# Nanobody mutants against a bacterial CRM domain-containing protein

The target was a bacterial CRM domain-containing protein: MHLTQSQLRHLRGLGHKLKPVVTVAGRGLTESVIEEIDSSVAHHELMKIKLNVGDRELRDQLLEELCQRLKLRLVQRVGNTALVFRRNPQRPRVELGK

The starting nanobody, numbered sequentially along its chain, was: QVQLVESGGGLVQAGGSLRLSCAASGSTSGIIAMGWYRQAPGKQRDFLAVILVGGSTIYADSVKGRFTISRDNAKNTAYLQMNSLKVEDTAVYYCAAHVEEPSPSRYWGQGTQVTVSS

A model of the two together, with the target as the first chain:
Amino acid sequence: MHLTQSQLRHLRGLGHKLKPVVTVAGRGLTESVIEEIDSSVAHHELMKIKLNVGDRELRDQLLEELCQRLKLRLVQRVGNTALVFRRNPQRPRVELGK
Amino acid sequence: QVQLVESGGGLVQAGGSLRLSCAASGSTSGIIAMGWYRQAPGKQRDFLAVILVGGSTIYADSVKGRFTISRDNAKNTAYLQMNSLKVEDTAVYYCAAHVEEPSPSRYWGQGTQVTVSS
């Protein structure tokens, strides 16, 4: 999904107050973690994921793989927290603005 | 604290296969992931694959479908099966171990040379 810079800025603003919905820990991208994130992002569209892994490169690898597998758009990354977005056209919840 | 020893490198013709091994020793109970990287002369070290303790795997796009990472938990050993090798795969291959306890750290092996001839 293509998002304009204005839309990305809008999503970052909406995400500021959000708390992480799902944590990915040292066991990684297990089937249950993937299913939980997929279900949660379908419901919320915009959500935070916590990557509770101390090694930054491993966090980057996990996040990149997760976004590729689940077709997530990475909106913002702060420390070990990532704000991600995926449109659910059947049940839109998040206003994108212009 | 963690020592890594790679083996299995060598000379192989393009189209061939090699299996690399990485045996971990020392304080291995804190390892949460083992991975493979490579470095060609004059290039930076590139990520190839990582396997996490839970069994999940991540591959770089450049090797997806040709390389397979696996782990023998009983031996604390990670493997990289490399198939359909190309001259461009020529590099020193490094094993890495990612440890969370007692503190986050990454350990490297000494490297093993893989040379793919045409």

All structures here were computed, and every verdict on binding is a prediction from a modeled interface, not a measurement.

## P104D+R106K

P104D+R106K ranked far worse than the starting design, the first incumbent. In CDR3, Pro104 had rested against target Gly54, and Arg106 had formed salt bridges with target Asp55 and Glu57. The mutant could not be placed reliably. An aspartate near those acids, or the loss of arginine's forked tip, could have been responsible.

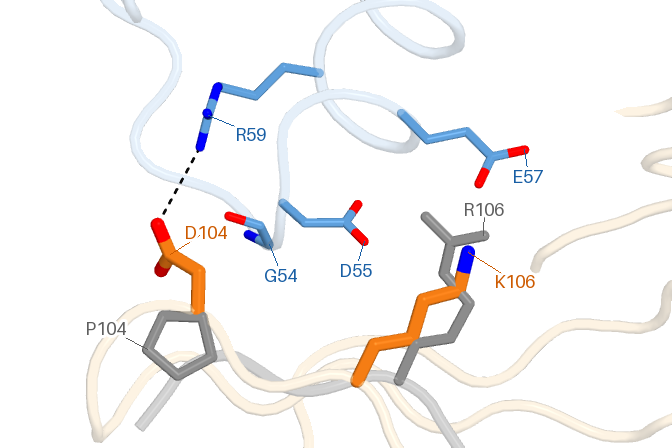
P104D+R106K near target Gly54, Asp55 and Glu57, with old side chains gray, new ones orange and target residues blue. In every panel, a dashed line is a polar contact in that particular model; the text goes by what most predictions agree on, which may be fewer bonds.

## V50N+I58W

V50N+I58W was a much poorer predicted binder. In CDR2, Val50 had touched target Leu58, while Ile58 lay along the target helix at Gln61, Leu62 and Glu65. No dependable pose emerged, leaving both added polarity and added bulk as suspects.

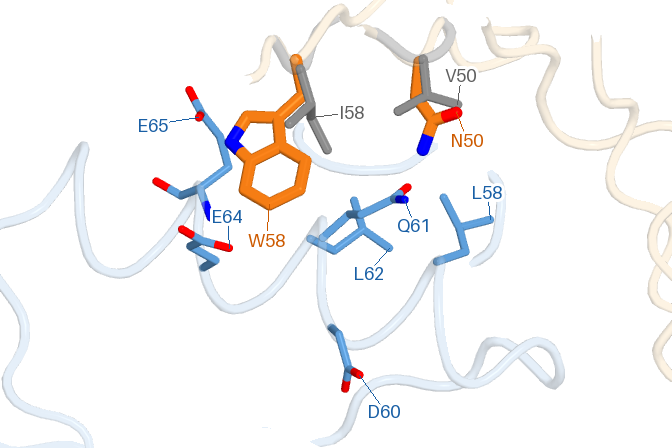
V50N+I58W laid onto the earlier pose, near target Leu58, Gln61, Leu62 and Glu65.

## L52H+I58V

Predicted binding was sharply reduced by L52H+I58V. Both original CDR2 side chains had contacted target Leu62. The mutant's pose was uncertain, but a more polar histidine and a shorter valine may have covered that leucine less well.

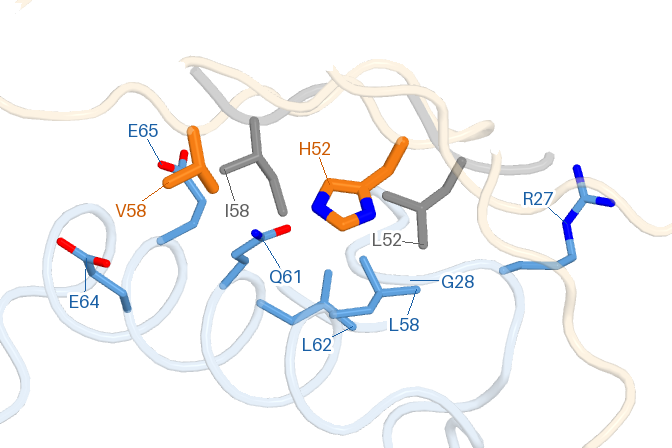
L52H+I58V beside target Gln61, Leu62 and Glu65.

## R106Y

R106Y ranked far worse on its own. The model found no convincing placement. Tyrosine lacks the charge that paired with target Asp55 and Glu57, so those salt bridges were probably an important anchor.

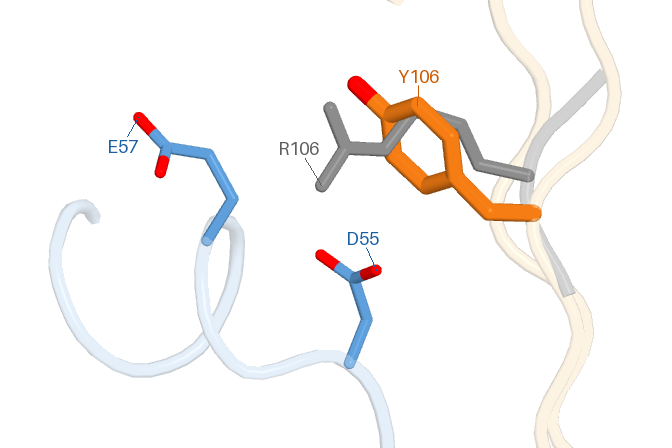
R106Y with target Asp55 and Glu57.

## A33V+H98Q

A33V+H98Q made a far poorer predicted binder. Ala33 in CDR1 and His98 in CDR3 had both met target Leu58, and the histidine had hydrogen-bonded to target Asp55. Without a trustworthy pose, crowding by valine could not be distinguished from loss of the ring.

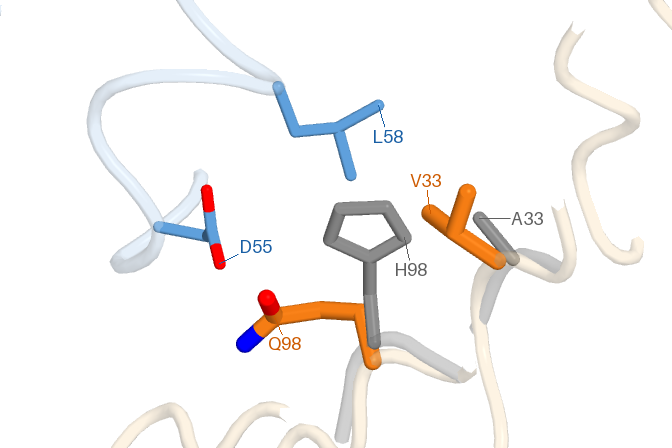
A33V+H98Q superimposed on the earlier pose, with target Asp55 and Leu58.

## G54A+S56G

With G54A+S56G, predicted binding was reduced. In CDR2, Ala54 leaned on target Arg27, which the glycine had only grazed. Gly56, however, gave up the serine's packing and backbone hydrogen bond with target Leu29, a loss that plausibly outweighed the new contact.

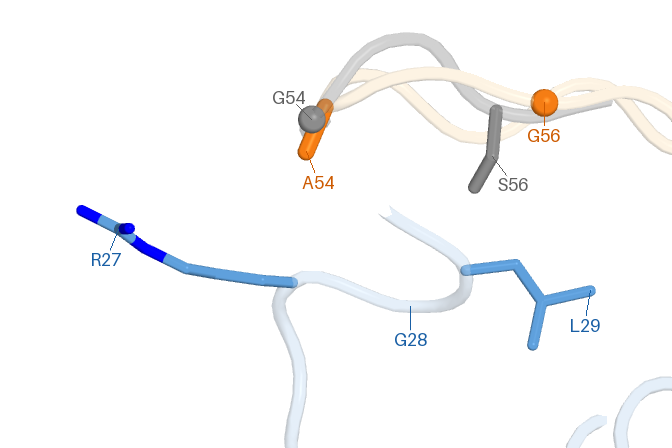
G54A+S56G beside target Arg27, Gly28 and Leu29.

## L52F+P104D

L52F+P104D ranked worse. Phe52 reached beyond target Leu62 to Arg27, Gly28 and Leu58. Asp104 made a backbone hydrogen bond with target Gly54 but sat close to target Asp55, suggesting repulsion. Elsewhere, binder Ile32 gained contacts, while Ala33, Ile58 and Glu100 lost some. Neither change could be blamed individually.

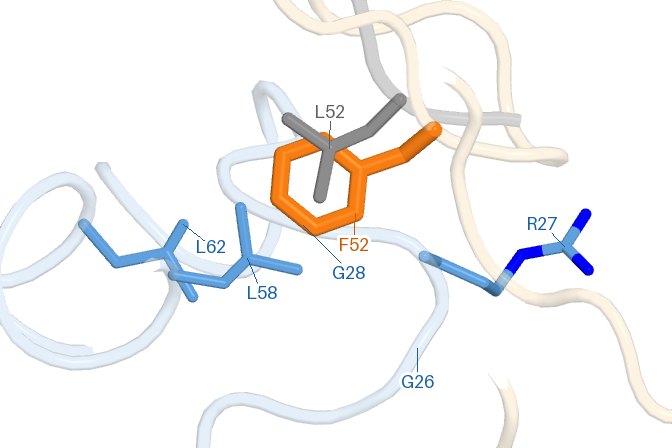
L52F among target Arg27, Gly28, Leu58 and Leu62.

## P104L+R106Y

P104L+R106Y ranked far below the incumbent. Its pose was unresolved. Since R106Y alone had done likewise, this said little about replacing the proline next to target Gly54.

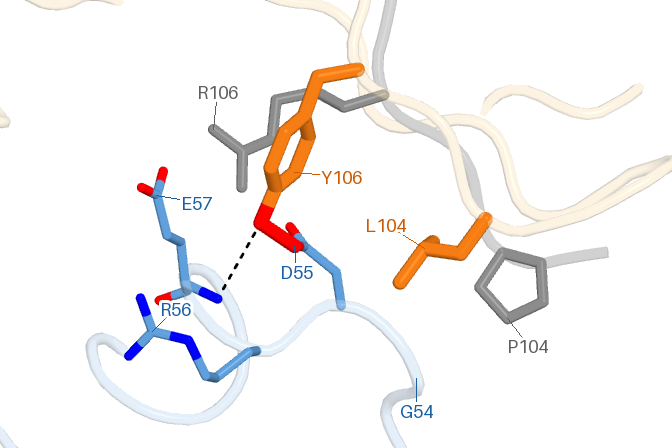
P104L+R106Y near target Gly54, Asp55 and Glu57.

## V53I

V53I left predicted binding essentially unchanged. In CDR2, the valine had skimmed target Gly26 and Arg27, and isoleucine skimmed only Gly26. An extra carbon at this peripheral position apparently mattered little, and the starting design remained the incumbent.

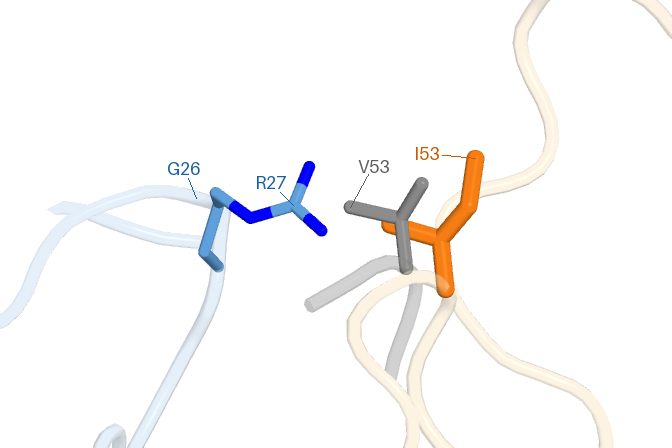
V53I next to target Gly26 and Arg27.

## S56Q+I58L

Predicted binding fell steeply with S56Q+I58L. There was no reliable pose to inspect. Glutamine may have been too long for the serine's hydrogen bond to the target Leu29 backbone, or leucine's different branching may have fitted the target helix badly.

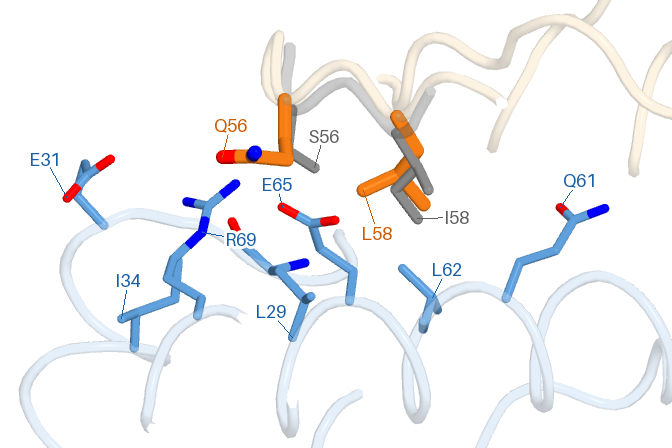
S56Q+I58L near target Leu29, Gln61, Leu62 and Glu65.

## L52F+V53I

L52F+V53I was a better predicted binder and became the incumbent. Phe52 again spanned target Arg27, Gly28, Leu58 and Leu62, while Ile53 hardly met the target. Framework Lys64 gained a salt bridge with target Glu65, and binder Ala33 lost touch with target Leu58.

Because V53I alone had been neutral, the broad ring bridging loop and helix was the likely source of the gain. That also pointed to Asp104 as the liability in L52F+P104D.

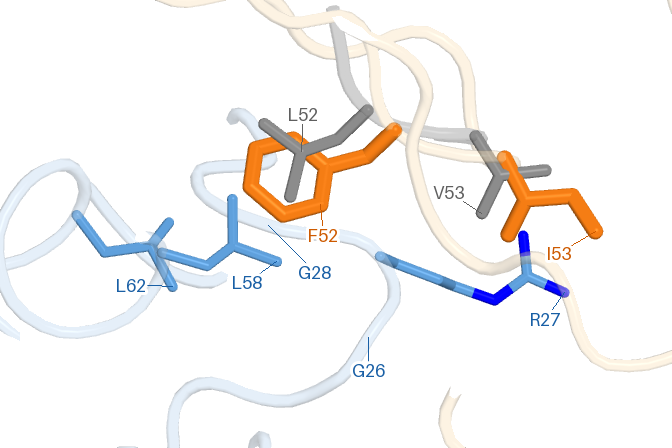
L52F+V53I with target Gly26, Arg27, Gly28, Leu58 and Leu62.

## I58P+H98T

I58P+H98T ranked far worse than the new incumbent. It could not be positioned with confidence. Proline may have distorted the binder strand facing the target helix, and threonine may have been too short to reach target Asp55 and Leu58.

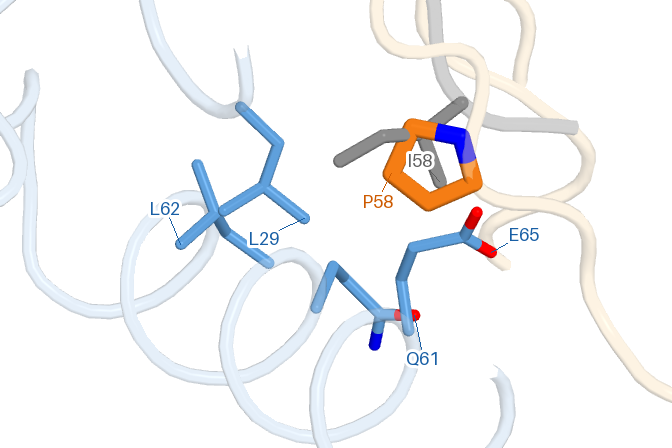
I58P facing target Gln61, Leu62 and Glu65.

## I58V+E100H

I58V+E100H was a much poorer predicted binder. Val58 kept target Gln61 and Glu65 but no longer reached Leu62. In CDR3, His100 preserved the glutamate's hydrogen bond to the target Gly54 backbone but lost contact with target Val53. Binder His98 also lost its bond to target Asp55. These small losses may have added up, though neither change was isolated.

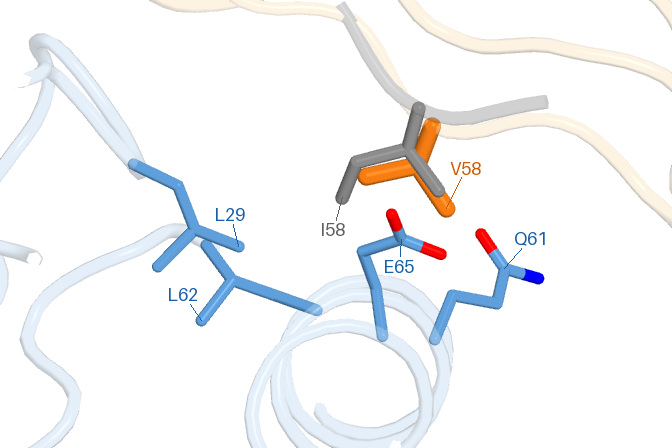
I58V against target Gln61, Leu62 and Glu65.

## F52I+R106Y

F52I+R106Y greatly reduced predicted binding. It removed both the ring spanning the target's loop and helix and the charge facing its acids, and gave no credible pose. R106Y could have accounted for that alone, so the effect of Ile52 remained unknown.

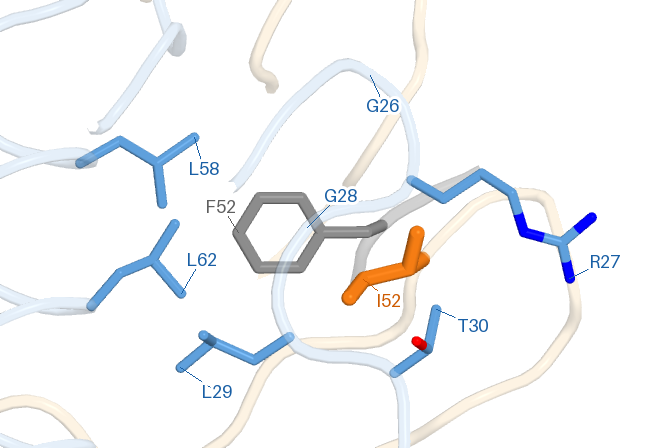
F52I near target Arg27, Gly28, Leu58 and Leu62.

## H98F

H98F improved predicted binding and was carried forward. Phenylalanine gave up the histidine's hydrogen bond to target Asp55 and instead lay against both Asp55 and Leu58. A nonpolar ring seemed worth more here than the polar bond, consistent with the poor showing of the mutants carrying Gln98 or Thr98.

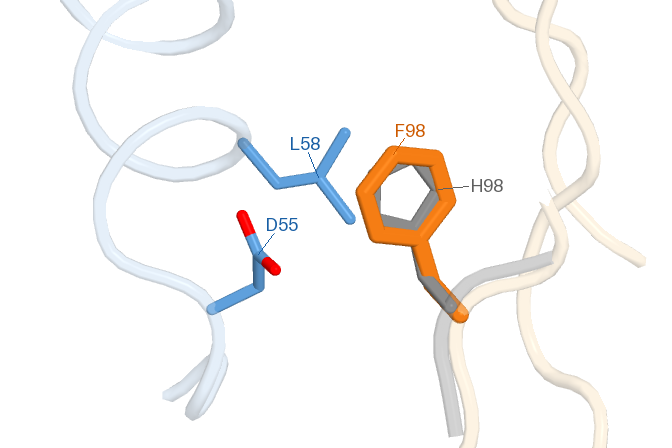
H98F with target Asp55 and Leu58.

## S56H

S56H ranked worse. In the incumbent, Ser56 hydrogen-bonded to the backbone of target Arg27 and Leu29. Histidine still touched Leu29 but made neither bond, and the salt bridge from binder Lys64 to target Glu65 disappeared. Together with the glycine and glutamine mutants, this suggested that the target loop suited a small hydroxyl.

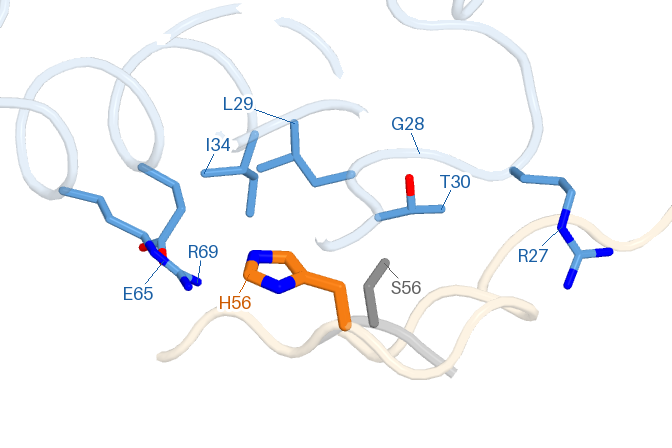
S56H beside target Arg27, Gly28 and Leu29.

## V50W+G54S

Predicted binding improved with V50W+G54S, which became the incumbent. Trp50 kept the contact with target Leu58 and added a hydrogen bond to target Gln61, as an indole can and valine cannot. Ser54 settled against target Arg27 and hydrogen-bonded to its backbone. Either change, or both, could have driven the gain.

Elsewhere, framework Tyr37 regained a hydrogen bond to target Gln61, and binder Ser56 reached target Thr30. Against that, binder Asp61 came close to the like-charged target Glu64, and binder Glu100 and Arg106 lost some packing.

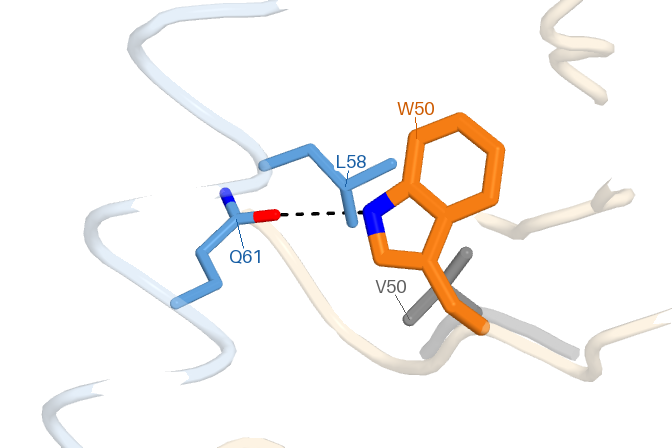
V50W with target Leu58 and Gln61.

## E100K

E100K was a poorer predicted binder. Lysine traded the hydrogen bond to the target Gly54 backbone for one to the target Asn52 backbone, and touched target Val53. The contacts did not clearly explain the decline.

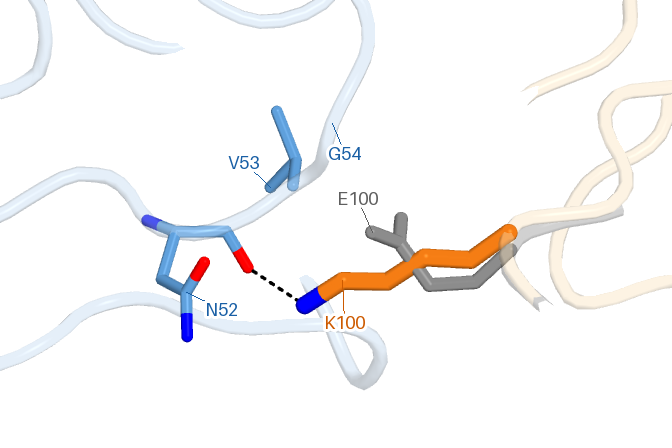
E100K near target Asn52, Val53 and Gly54.

## The final design

The best design carried V50W+L52F+V53I+G54S+H98F and ranked far better than the start, with a confidently predicted interface.

Its sequence was: QVQLVESGGGLVQAGGSLRLSCAASGSTSGIIAMGWYRQAPGKQRDFLAWIFISGSTIYADSVKGRFTISRDNAKNTAYLQMNSLKVEDTAVYYCAAFVEEPSPSRYWGQGTQVTVSS

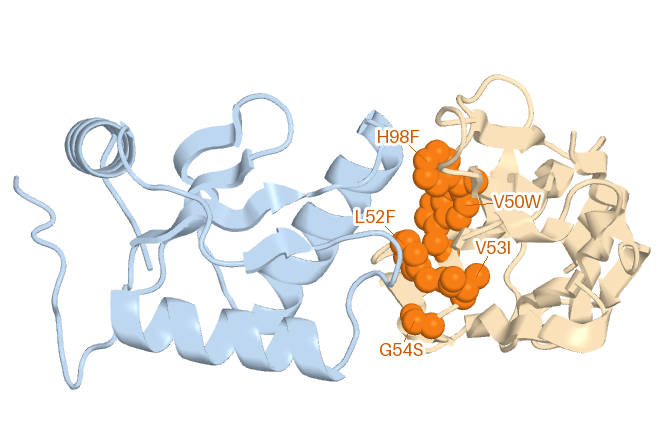
The final complex, with the target pale blue, the binder pale orange and side chains that differ from the start as orange spheres.

## What this target wants from a binder

The predictions favored aromatic cover around target Leu58, supplied by binder Trp50, Phe52 and Phe98. Only Phe98 was tested as a single change. Binder Ile58 lay over target Leu62 and its helical neighbors, and every mutant replacing it ranked far worse, although each also carried a second change.

Around that core, the models favored specific polar partners. Small hydroxyls at binder 56, and possibly 54, suited the backbone of target Arg27 and Leu29. Arg106 paired with target Asp55 and Glu57, and Glu100 bonded to the target Gly54 backbone. Framework Tyr37, Phe47 and Lys64 also met the target helix but were never varied, while binder position 53 accepted valine or isoleucine.

The predictions argued against losing the charge of Arg106, replacing Ser56 with glycine or a bulky residue, and putting lysine at binder 100. More tentatively, they disfavored reshaping Ile58 or placing an acid at binder 104, next to target Asp55.